# Fitting a minibinder to a bS18 acetyltransferase

A binder at this site has to cover exposed aromatic and aliphatic side chains while also accommodating strand backbone, glutamates and arginines close by. The chemical problem is to bury the greasy surface without leaving polar groups stripped of both water and partners. The target is the [ribosomal protein bS18]-alanine N-acetyltransferase of an Oscillospiraceae bacterium. Every structure and effect described here is computed, and no binding has been measured.

Target sequence: MDIVMTHLTEDYLHSLAELEKQCFVTPWTLAMFAGELTNPVTEYRLLVDGKTPVAYMGLWCVADEGQITNVAVHPAYRRRGLAKRLIQYFIDYARDKNLSCLTLEVRESNEAAQALYKKMGFTVVGRRNRYYEGKEDAILMTLFLHEAP

Starting binder: MSEELREVERIVRFFLNFFENAAKEFGVDVEEELKEIREEMEGYLEAGDPEALKRFLAEALRRLMRKVFGYQV

A model of the two together, with the target as the first chain:
């Protein structure tokens, strides 16, 4: 069964919102994904099994940086390299667009995602203490795209 | 006002609307953050500095994403 990369379109909004609910405590709604169809600085890519989205990644390109908004993989499709496919696509995309970096924030407890991003060249650049918000700390990670060796 | 500056203003207003609606949906109070962004945008519009406004927006988006949605990975 081939899992194919495609763009976000209106036809995928409902199924993407359903995938989102399986992946996040505060999932984006159908309306929020619909807003991305007209967002002037967004890029989305989905991985679909047949017509069903099983992973996706979104990016907002503002100034010279790409801010990764969401990365989700359906629980039944994990450990198949789908997140890596999406991350690699957006690394290539960001280089083509001459962005200076890609940035993201990840829960400190999500060690698997942190390890994957590190393997793909992201480095830890900070930590946000969220104790007073009643939330788990966030690890800030950045891929610098124009860094000389 | 230049076309570039008007375009950046439209992008800022798109995100102000996006985060206002998302915050209402999740019961998160972002009134101070949205007020600050509006006030800062007016300053950049008066200064005629679209690049500074873009950089301000990039920082504001990270803050708003964090507050409204928590973690995205």
């Amino acid at each position: 069964m081939d899992i194919v990369m495609t763009h976000l379109t209106e036809d995928y909004l409902h199924s993407l919102a359903e995938l989102e609910k399986q992946c996040f405590v505060t999932p984006w709604t159908l309306a929020m994904f619909a807003g991305e169809l007209t967002n002037p600085v967004t890029e989305y890519r989905l991985l679909v099994d047949g017509k069903t989205p099983v992973a996706y990644m979104g990016l907002w390109c503002v100034a010279d940086e790409g801010q990764i908004t969401n990365v989700a993989v359906h629980p039944a499709y994990r450990r198949r390299g789908l997140a890596k496919r999406l991350i690699q696509y957006f690394i290539d995309y960001a280089r083509d667009k001459n962005l200076s970096c890609l940035t993201l924030e990840v829960r400190e407890s999500n060690e698997a995602a942190q390890a994957l991003y590190k393997k793909m060249g992201f480095t830890v650049v900070g930590r946000r203490n969220r104790y007073y918000e009643g939330k788990e700390d966030a690890i800030l990670m950045t891929l610098f795209l124009h860094e000389a060796p | 006002m230049s076309e570039e500056l008007r375009e950046v203003e439209r992008i800022v207003r798109f995100f102000l609307n996006f985060f206002e609606n998302a915050a209402k949906e999740f019961g998160v109070d972002v009134e101070e953050e949205l007020k600050e962004i509006r006030e800062e945008m007016e300053g950049y519009l008066e200064a005629g500095d679209p690049e500074a406004l873009k950089r301000f927006l990039a920082e504001a988006l990270r803050r708003l994403m964090r507050k409204v949605f928590g973690y995205q990975v």

The 73-residue binder touches the target through helix 1, helix 3 and a C-terminal tail. All mutations are in the binder, and each mutant is built on and compared with the best design so far.

## The tail and the helix flanks

A22M+G70F is predicted to impair binding. In helix 1, Met22 adds target Trp28 to alanine's contact with Met32, and in the tail Phe70 reaches target Gly134. However, binder Arg66 loses its backbone hydrogen bond to target Arg130, so the added bulk may disturb neighbouring contacts.

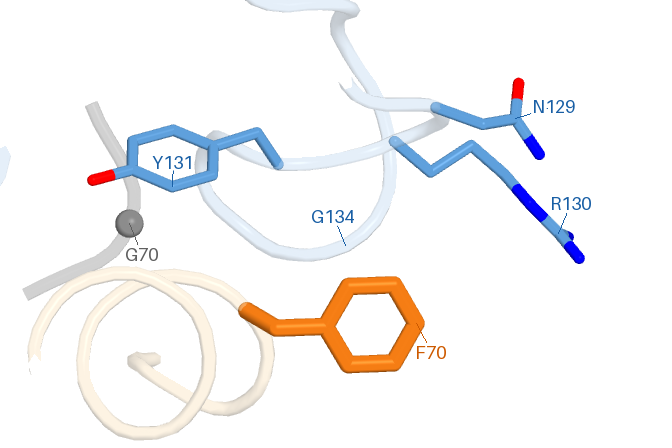
G70F near target Arg130, Tyr131 and Gly134, with the old binder laid onto the new pose, the old side chain gray, the new one orange and target residues blue. Only one of the repeated predictions is pictured each time, with dashes for its possible hydrogen bonds; the text counts only contacts that most of the models share.

F26Y+V73L leaves predicted binding about the same. Tyr26 gains a hydrogen bond to the backbone of target Pro27, and the terminal Leu73 extends to target Asn70 and Leu104. Lost backbone hydrogen bonds at binder Arg66 and Gln72 may offset these gains, and the mutant is set aside.

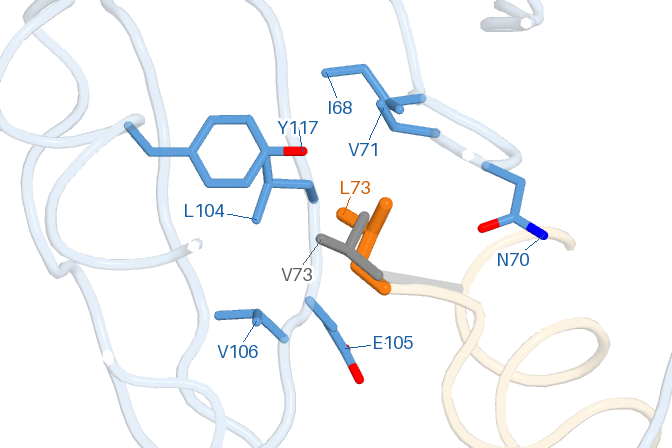
V73L among target Val71, Leu104, Val106 and Tyr117.

F14T+Q72L is predicted to impair binding. In helix 1, Thr14 hardly reaches target Asn39, where phenylalanine packed. In the tail, Leu72 lies against target Glu105 and gives up glutamine's backbone hydrogen bond to target Val71. Either loss could matter.

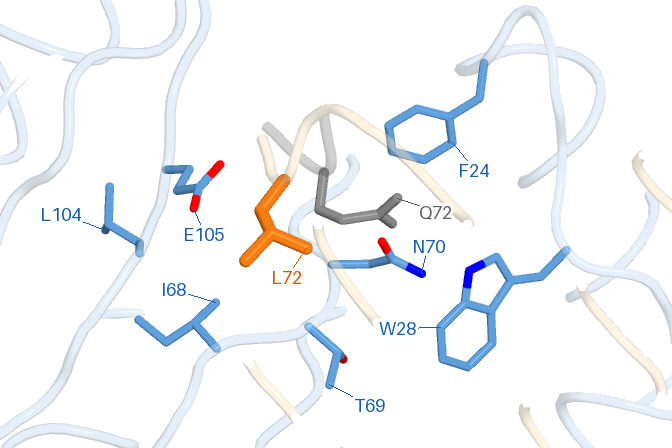
Q72L beside target Thr69, Asn70 and Glu105.

With K54L+V73A, binding is predicted to improve. Leu54 in helix 3 keeps the contact with target Ala63, a nonpolar partner that plausibly suits it better than lysine. Ala73 retains target Val106 but releases Val71 and Tyr117, so the contacts alone do not explain the gain. Both mutations are carried forward.

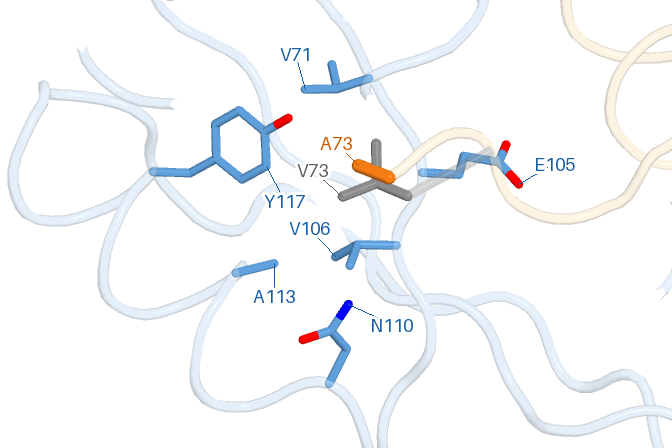
V73A near target Val71, Val106 and Tyr117.

## The aromatic face of helix 1 and its neighbours

F15W+A58K is predicted to impair binding severely, and no reliable complex emerges. Binder Phe15 had rested on target Val41 and Trp60, while Ala58 in helix 3 sat against target Val62 with its backbone bonded to Gln67. Larger side chains may not fit these spaces.

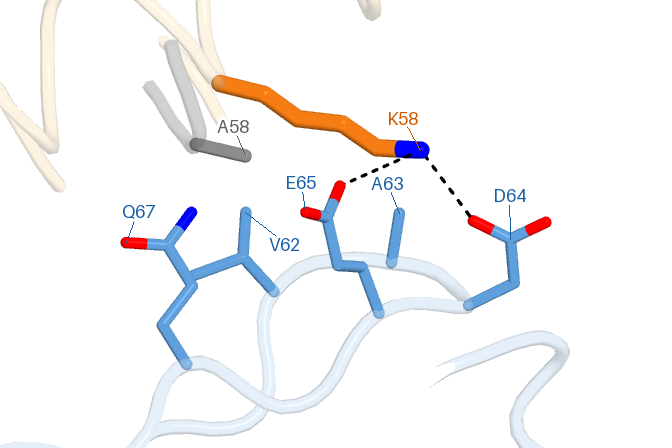
A58K with target Val62, Glu65 and Gln67.

F18H+A73F is predicted to impair binding greatly. The more polar His18 keeps target Met32 but loses Trp28 and Trp60, while Phe73 reaches target Val71 and Tyr117. The binder shifts position, perhaps through weaker aromatic packing, a crowded tail or both.

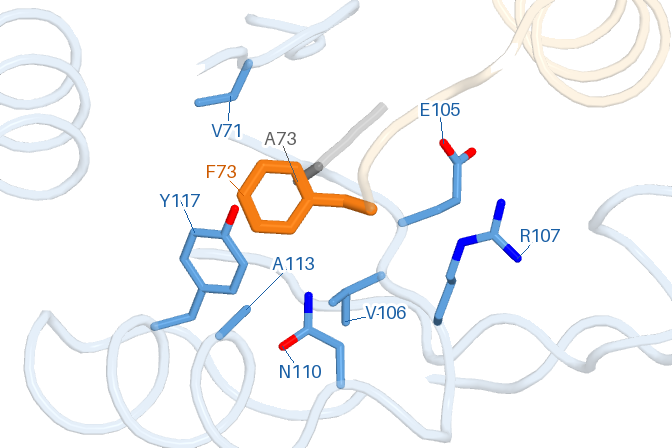
A73F near target Val71, Val106 and Tyr117.

For F18W+Q72N, the prediction is impaired binding. Trp18 keeps phenylalanine's partners and adds hydrogen bonds to target Glu36 and the Met32 backbone. Asn72, however, moves toward target Phe24 and Thr26, abandoning the backbone bonds to Val71 and Glu105. Losing that strand pairing may outweigh the new contacts.

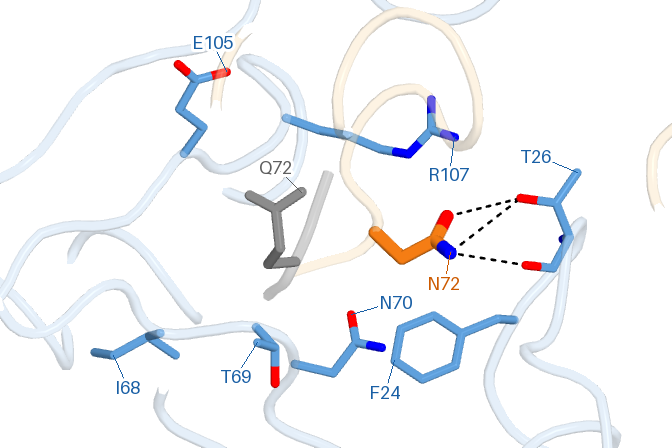
Q72N with target Phe24, Thr26, Asn70 and Glu105.

F15R+F19E is predicted to impair binding drastically, leaving no trustworthy pose. Both phenylalanines had covered target Trp60. Their charged replacements would be costly to bury there, which probably explains the result.

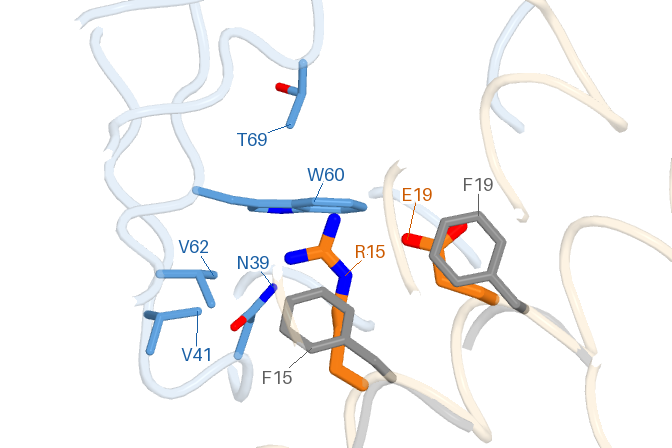
F15R+F19E laid onto the earlier design's pose, near target Val41, Trp60 and Val62.

## The target's strands and the surface around Trp60

A58L+Q72N is predicted to impair binding sharply. Leu58 touches target Val62 and Glu65 but loses the backbone hydrogen bond to Gln67. Asn72 leaves the strands and only grazes target Tyr132. Bulk at position 58 may push helix 3 out of place, though its effect is not isolated.

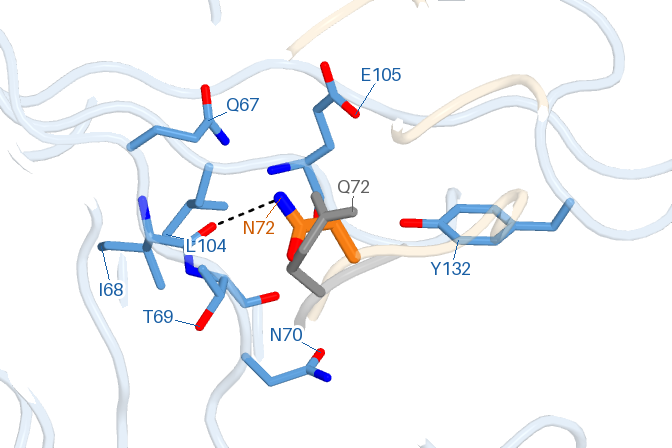
Q72N with target Thr69, Asn70, Glu105 and Tyr132.

M65R+Q72N is predicted to improve binding. In helix 3, Arg65 packs on target Trp60 as methionine did, and adds a hydrogen bond to Gln67. Asn72 now keeps the backbone pairing with target Val71 and Glu105 and bonds to the Ile68 and Glu105 backbones as well. Asparagine's placement thus seems to depend on the accompanying mutation. Both mutations join the best design so far.

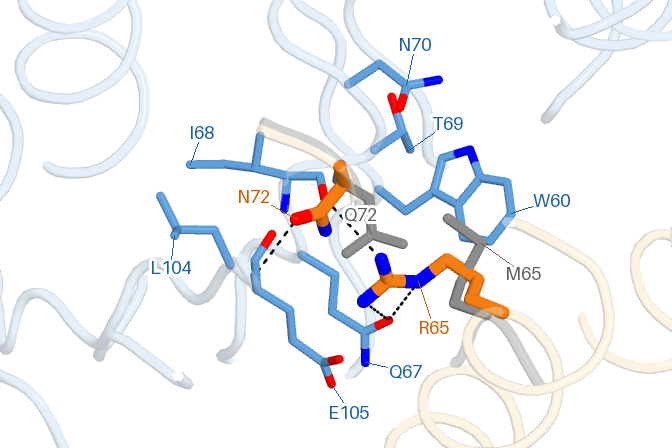
M65R+Q72N against target Trp60, Gln67, Ile68 and Glu105.

L54I+L61W is predicted to impair binding heavily, with no dependable pose. The leucines had touched target Ala63 and Trp60, respectively. Tryptophan may overfill the middle of the interface, although branched isoleucine could also strain helix 3.

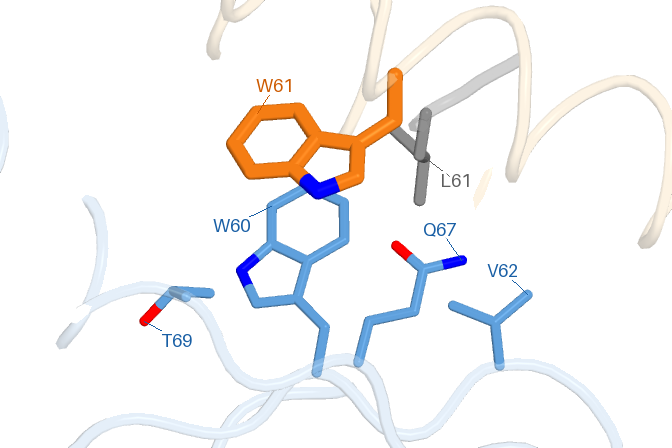
L61W beside target Trp60, Val62 and Gln67.

F14Y+F18Y brings a large predicted impairment of binding. Tyr14 bonds to the backbone of target Gly35 but loses Thr38 and Pro40, and Tyr18 loses target Met32. The binder moves and its Tyr71 lets go of target Arg107 and Arg130, suggesting that the added hydroxyls are hard to accommodate.

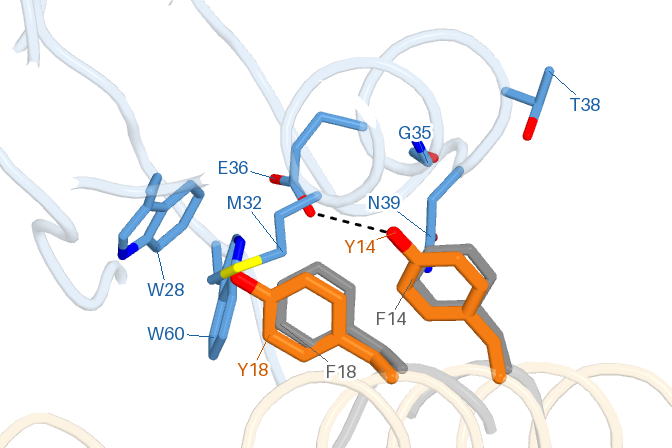
F14Y+F18Y near target Trp28, Met32, Gly35 and Asn39.

## The end of helix 3 and the adjoining contacts

E7K+F69L is predicted to impair binding. Binder Glu7 only brushed target Pro40, and lysine finds no lasting partner. At the end of helix 3, Leu69 keeps target Trp28 but loses Met32, so it may be too short to span the patch.

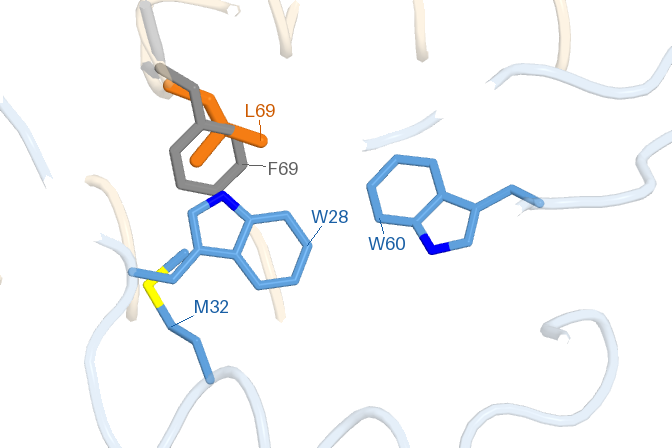
F69L beside target Trp28, Met32 and Trp60.

R66F+Y71A is predicted to improve binding. Binder Arg66 had formed a salt bridge with target Glu105 but sat near the like charge of Arg128. Phe66 exchanges both electrostatic effects for packing that extends to target Arg130 and Ala138, which binder Tyr71 had touched. Ala71 settles against target Glu105, Val106 and Arg107. One ring appears to take over from the other, and both mutations are kept.

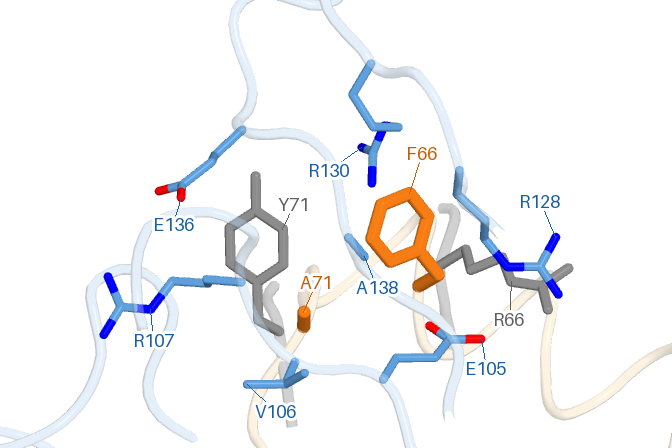
R66F+Y71A among target Glu105, Arg107, Arg128, Arg130 and Ala138.

Predicted binding is essentially unchanged by E7R+F69M, which is not adopted. Arg7 has no steady partner, while Met69 keeps both target Trp28 and Met32. A long, flexible nonpolar chain can apparently stand in for the ring.

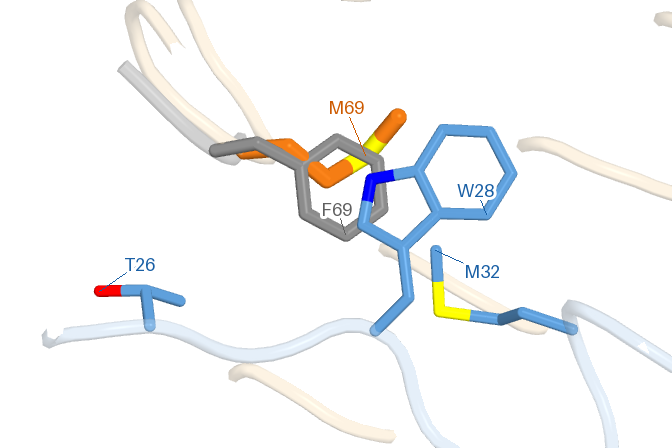
F69M near target Thr26, Trp28 and Met32.

L54M+R63D also makes little difference to predicted binding and is not kept. Met54 adds target Val62, and Asp63 in helix 3 forms a salt bridge with target Arg128. Binder Lys67 loses its backbone bond to target Arg130, possibly cancelling the benefit.

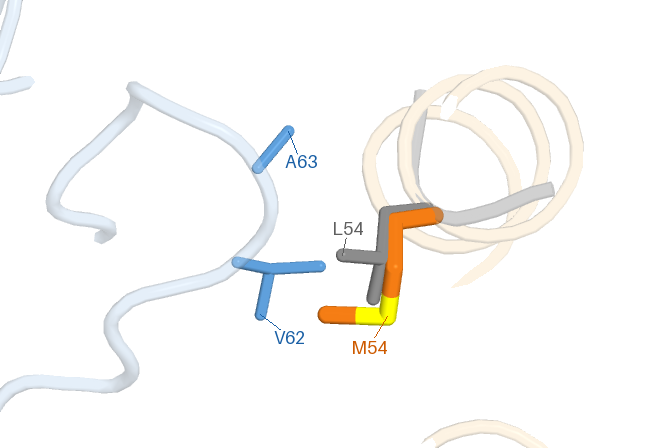
L54M against target Val62 and Ala63.

F66R+F69M is predicted to impair binding strongly. The restored Arg66 touches target Tyr131 and loses all of phenylalanine's contacts, while Met69 again holds target Trp28 and Met32. Since F69M was tolerated earlier, the likely cause is removing the ring at 66, with no binder Tyr71 left to compensate.

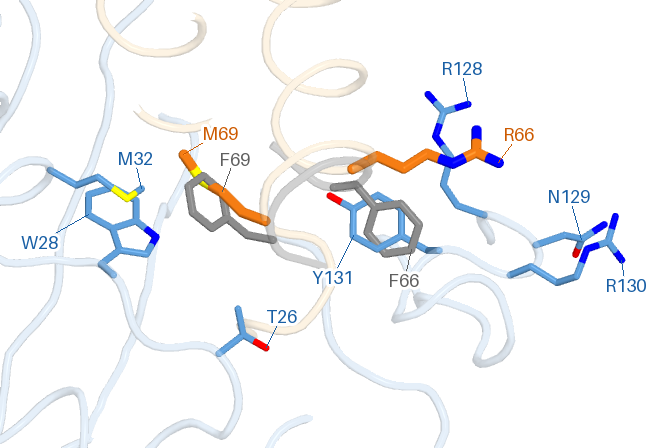
F66R+F69M with target Trp28, Met32, Arg128, Arg130 and Tyr131.

F15V+A71D is predicted to impair binding substantially. Val15 keeps target Trp60 but no longer reaches Val41. Asp71 forms salt bridges with target Arg130 and Lys135 but leaves Glu105, Val106 and Arg107. The exposed charge pairs seem not to repay the lost packing.

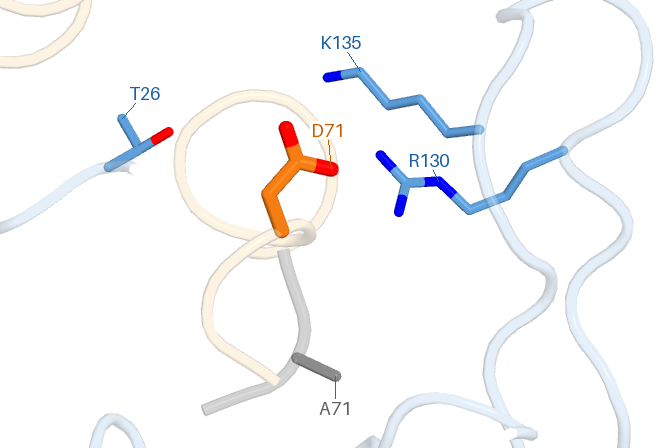
A71D near target Thr26, Arg130 and Lys135, with the old binder laid onto the new pose.

With F15W+N72Y, binding is predicted to be greatly impaired. Trp15 adds target Asn39 and Thr42 to its contacts, whereas Tyr72 loses asparagine's hydrogen bonds to target Asn70 and the Val71 backbone. The loosened tail, crowding at position 15, or both may be responsible.

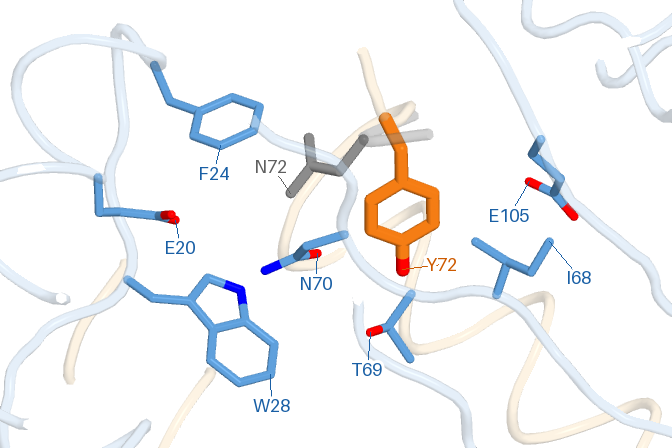
N72Y near target Phe24, Thr69 and Asn70.

## What the site asks of a binder

The best design overall carries K54L+M65R+R66F+Y71A+Q72N+V73A. It is predicted to bind far better than the starting design, with a confidently modelled interface.

Final binder: MSEELREVERIVRFFLNFFENAAKEFGVDVEEELKEIREEMEGYLEAGDPEALLRFLAEALRRLRFKVFGANA

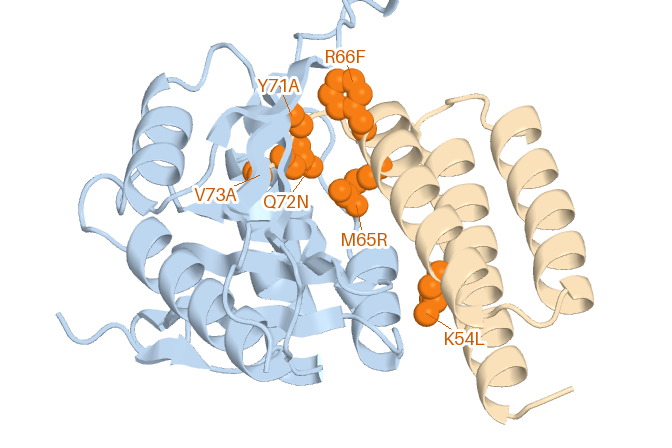
The final complex, with the target pale blue, the binder pale orange and side chains that differ from the start as orange spheres.

The predictions favor a nonpolar face over target Trp28, Met32, Val41 and Trp60, supplied by binder Phe15, Phe18, Phe19, Leu61 and either phenylalanine or methionine at 69. Binder Phe14 extends this face toward target Asn39. Along helix 3, they favor leucine or methionine at 54, a small residue at 58, and Arg65 lying on target Trp60 while bonding to Gln67. Target Arg128, Arg130 and Ala138 are best covered by binder Phe66, paired with alanine at 71. The favored tail is compact, with Asn72 and Ala73 hydrogen-bonded to the target's strand backbone.

Because the mutations come in pairs, individual effects remain inferences. Still, the predictions argue against charged or resized replacements for the helix 1 phenylalanines, extra bulk at 58 or 61, and new contacts gained by pulling the tail off the target's strands.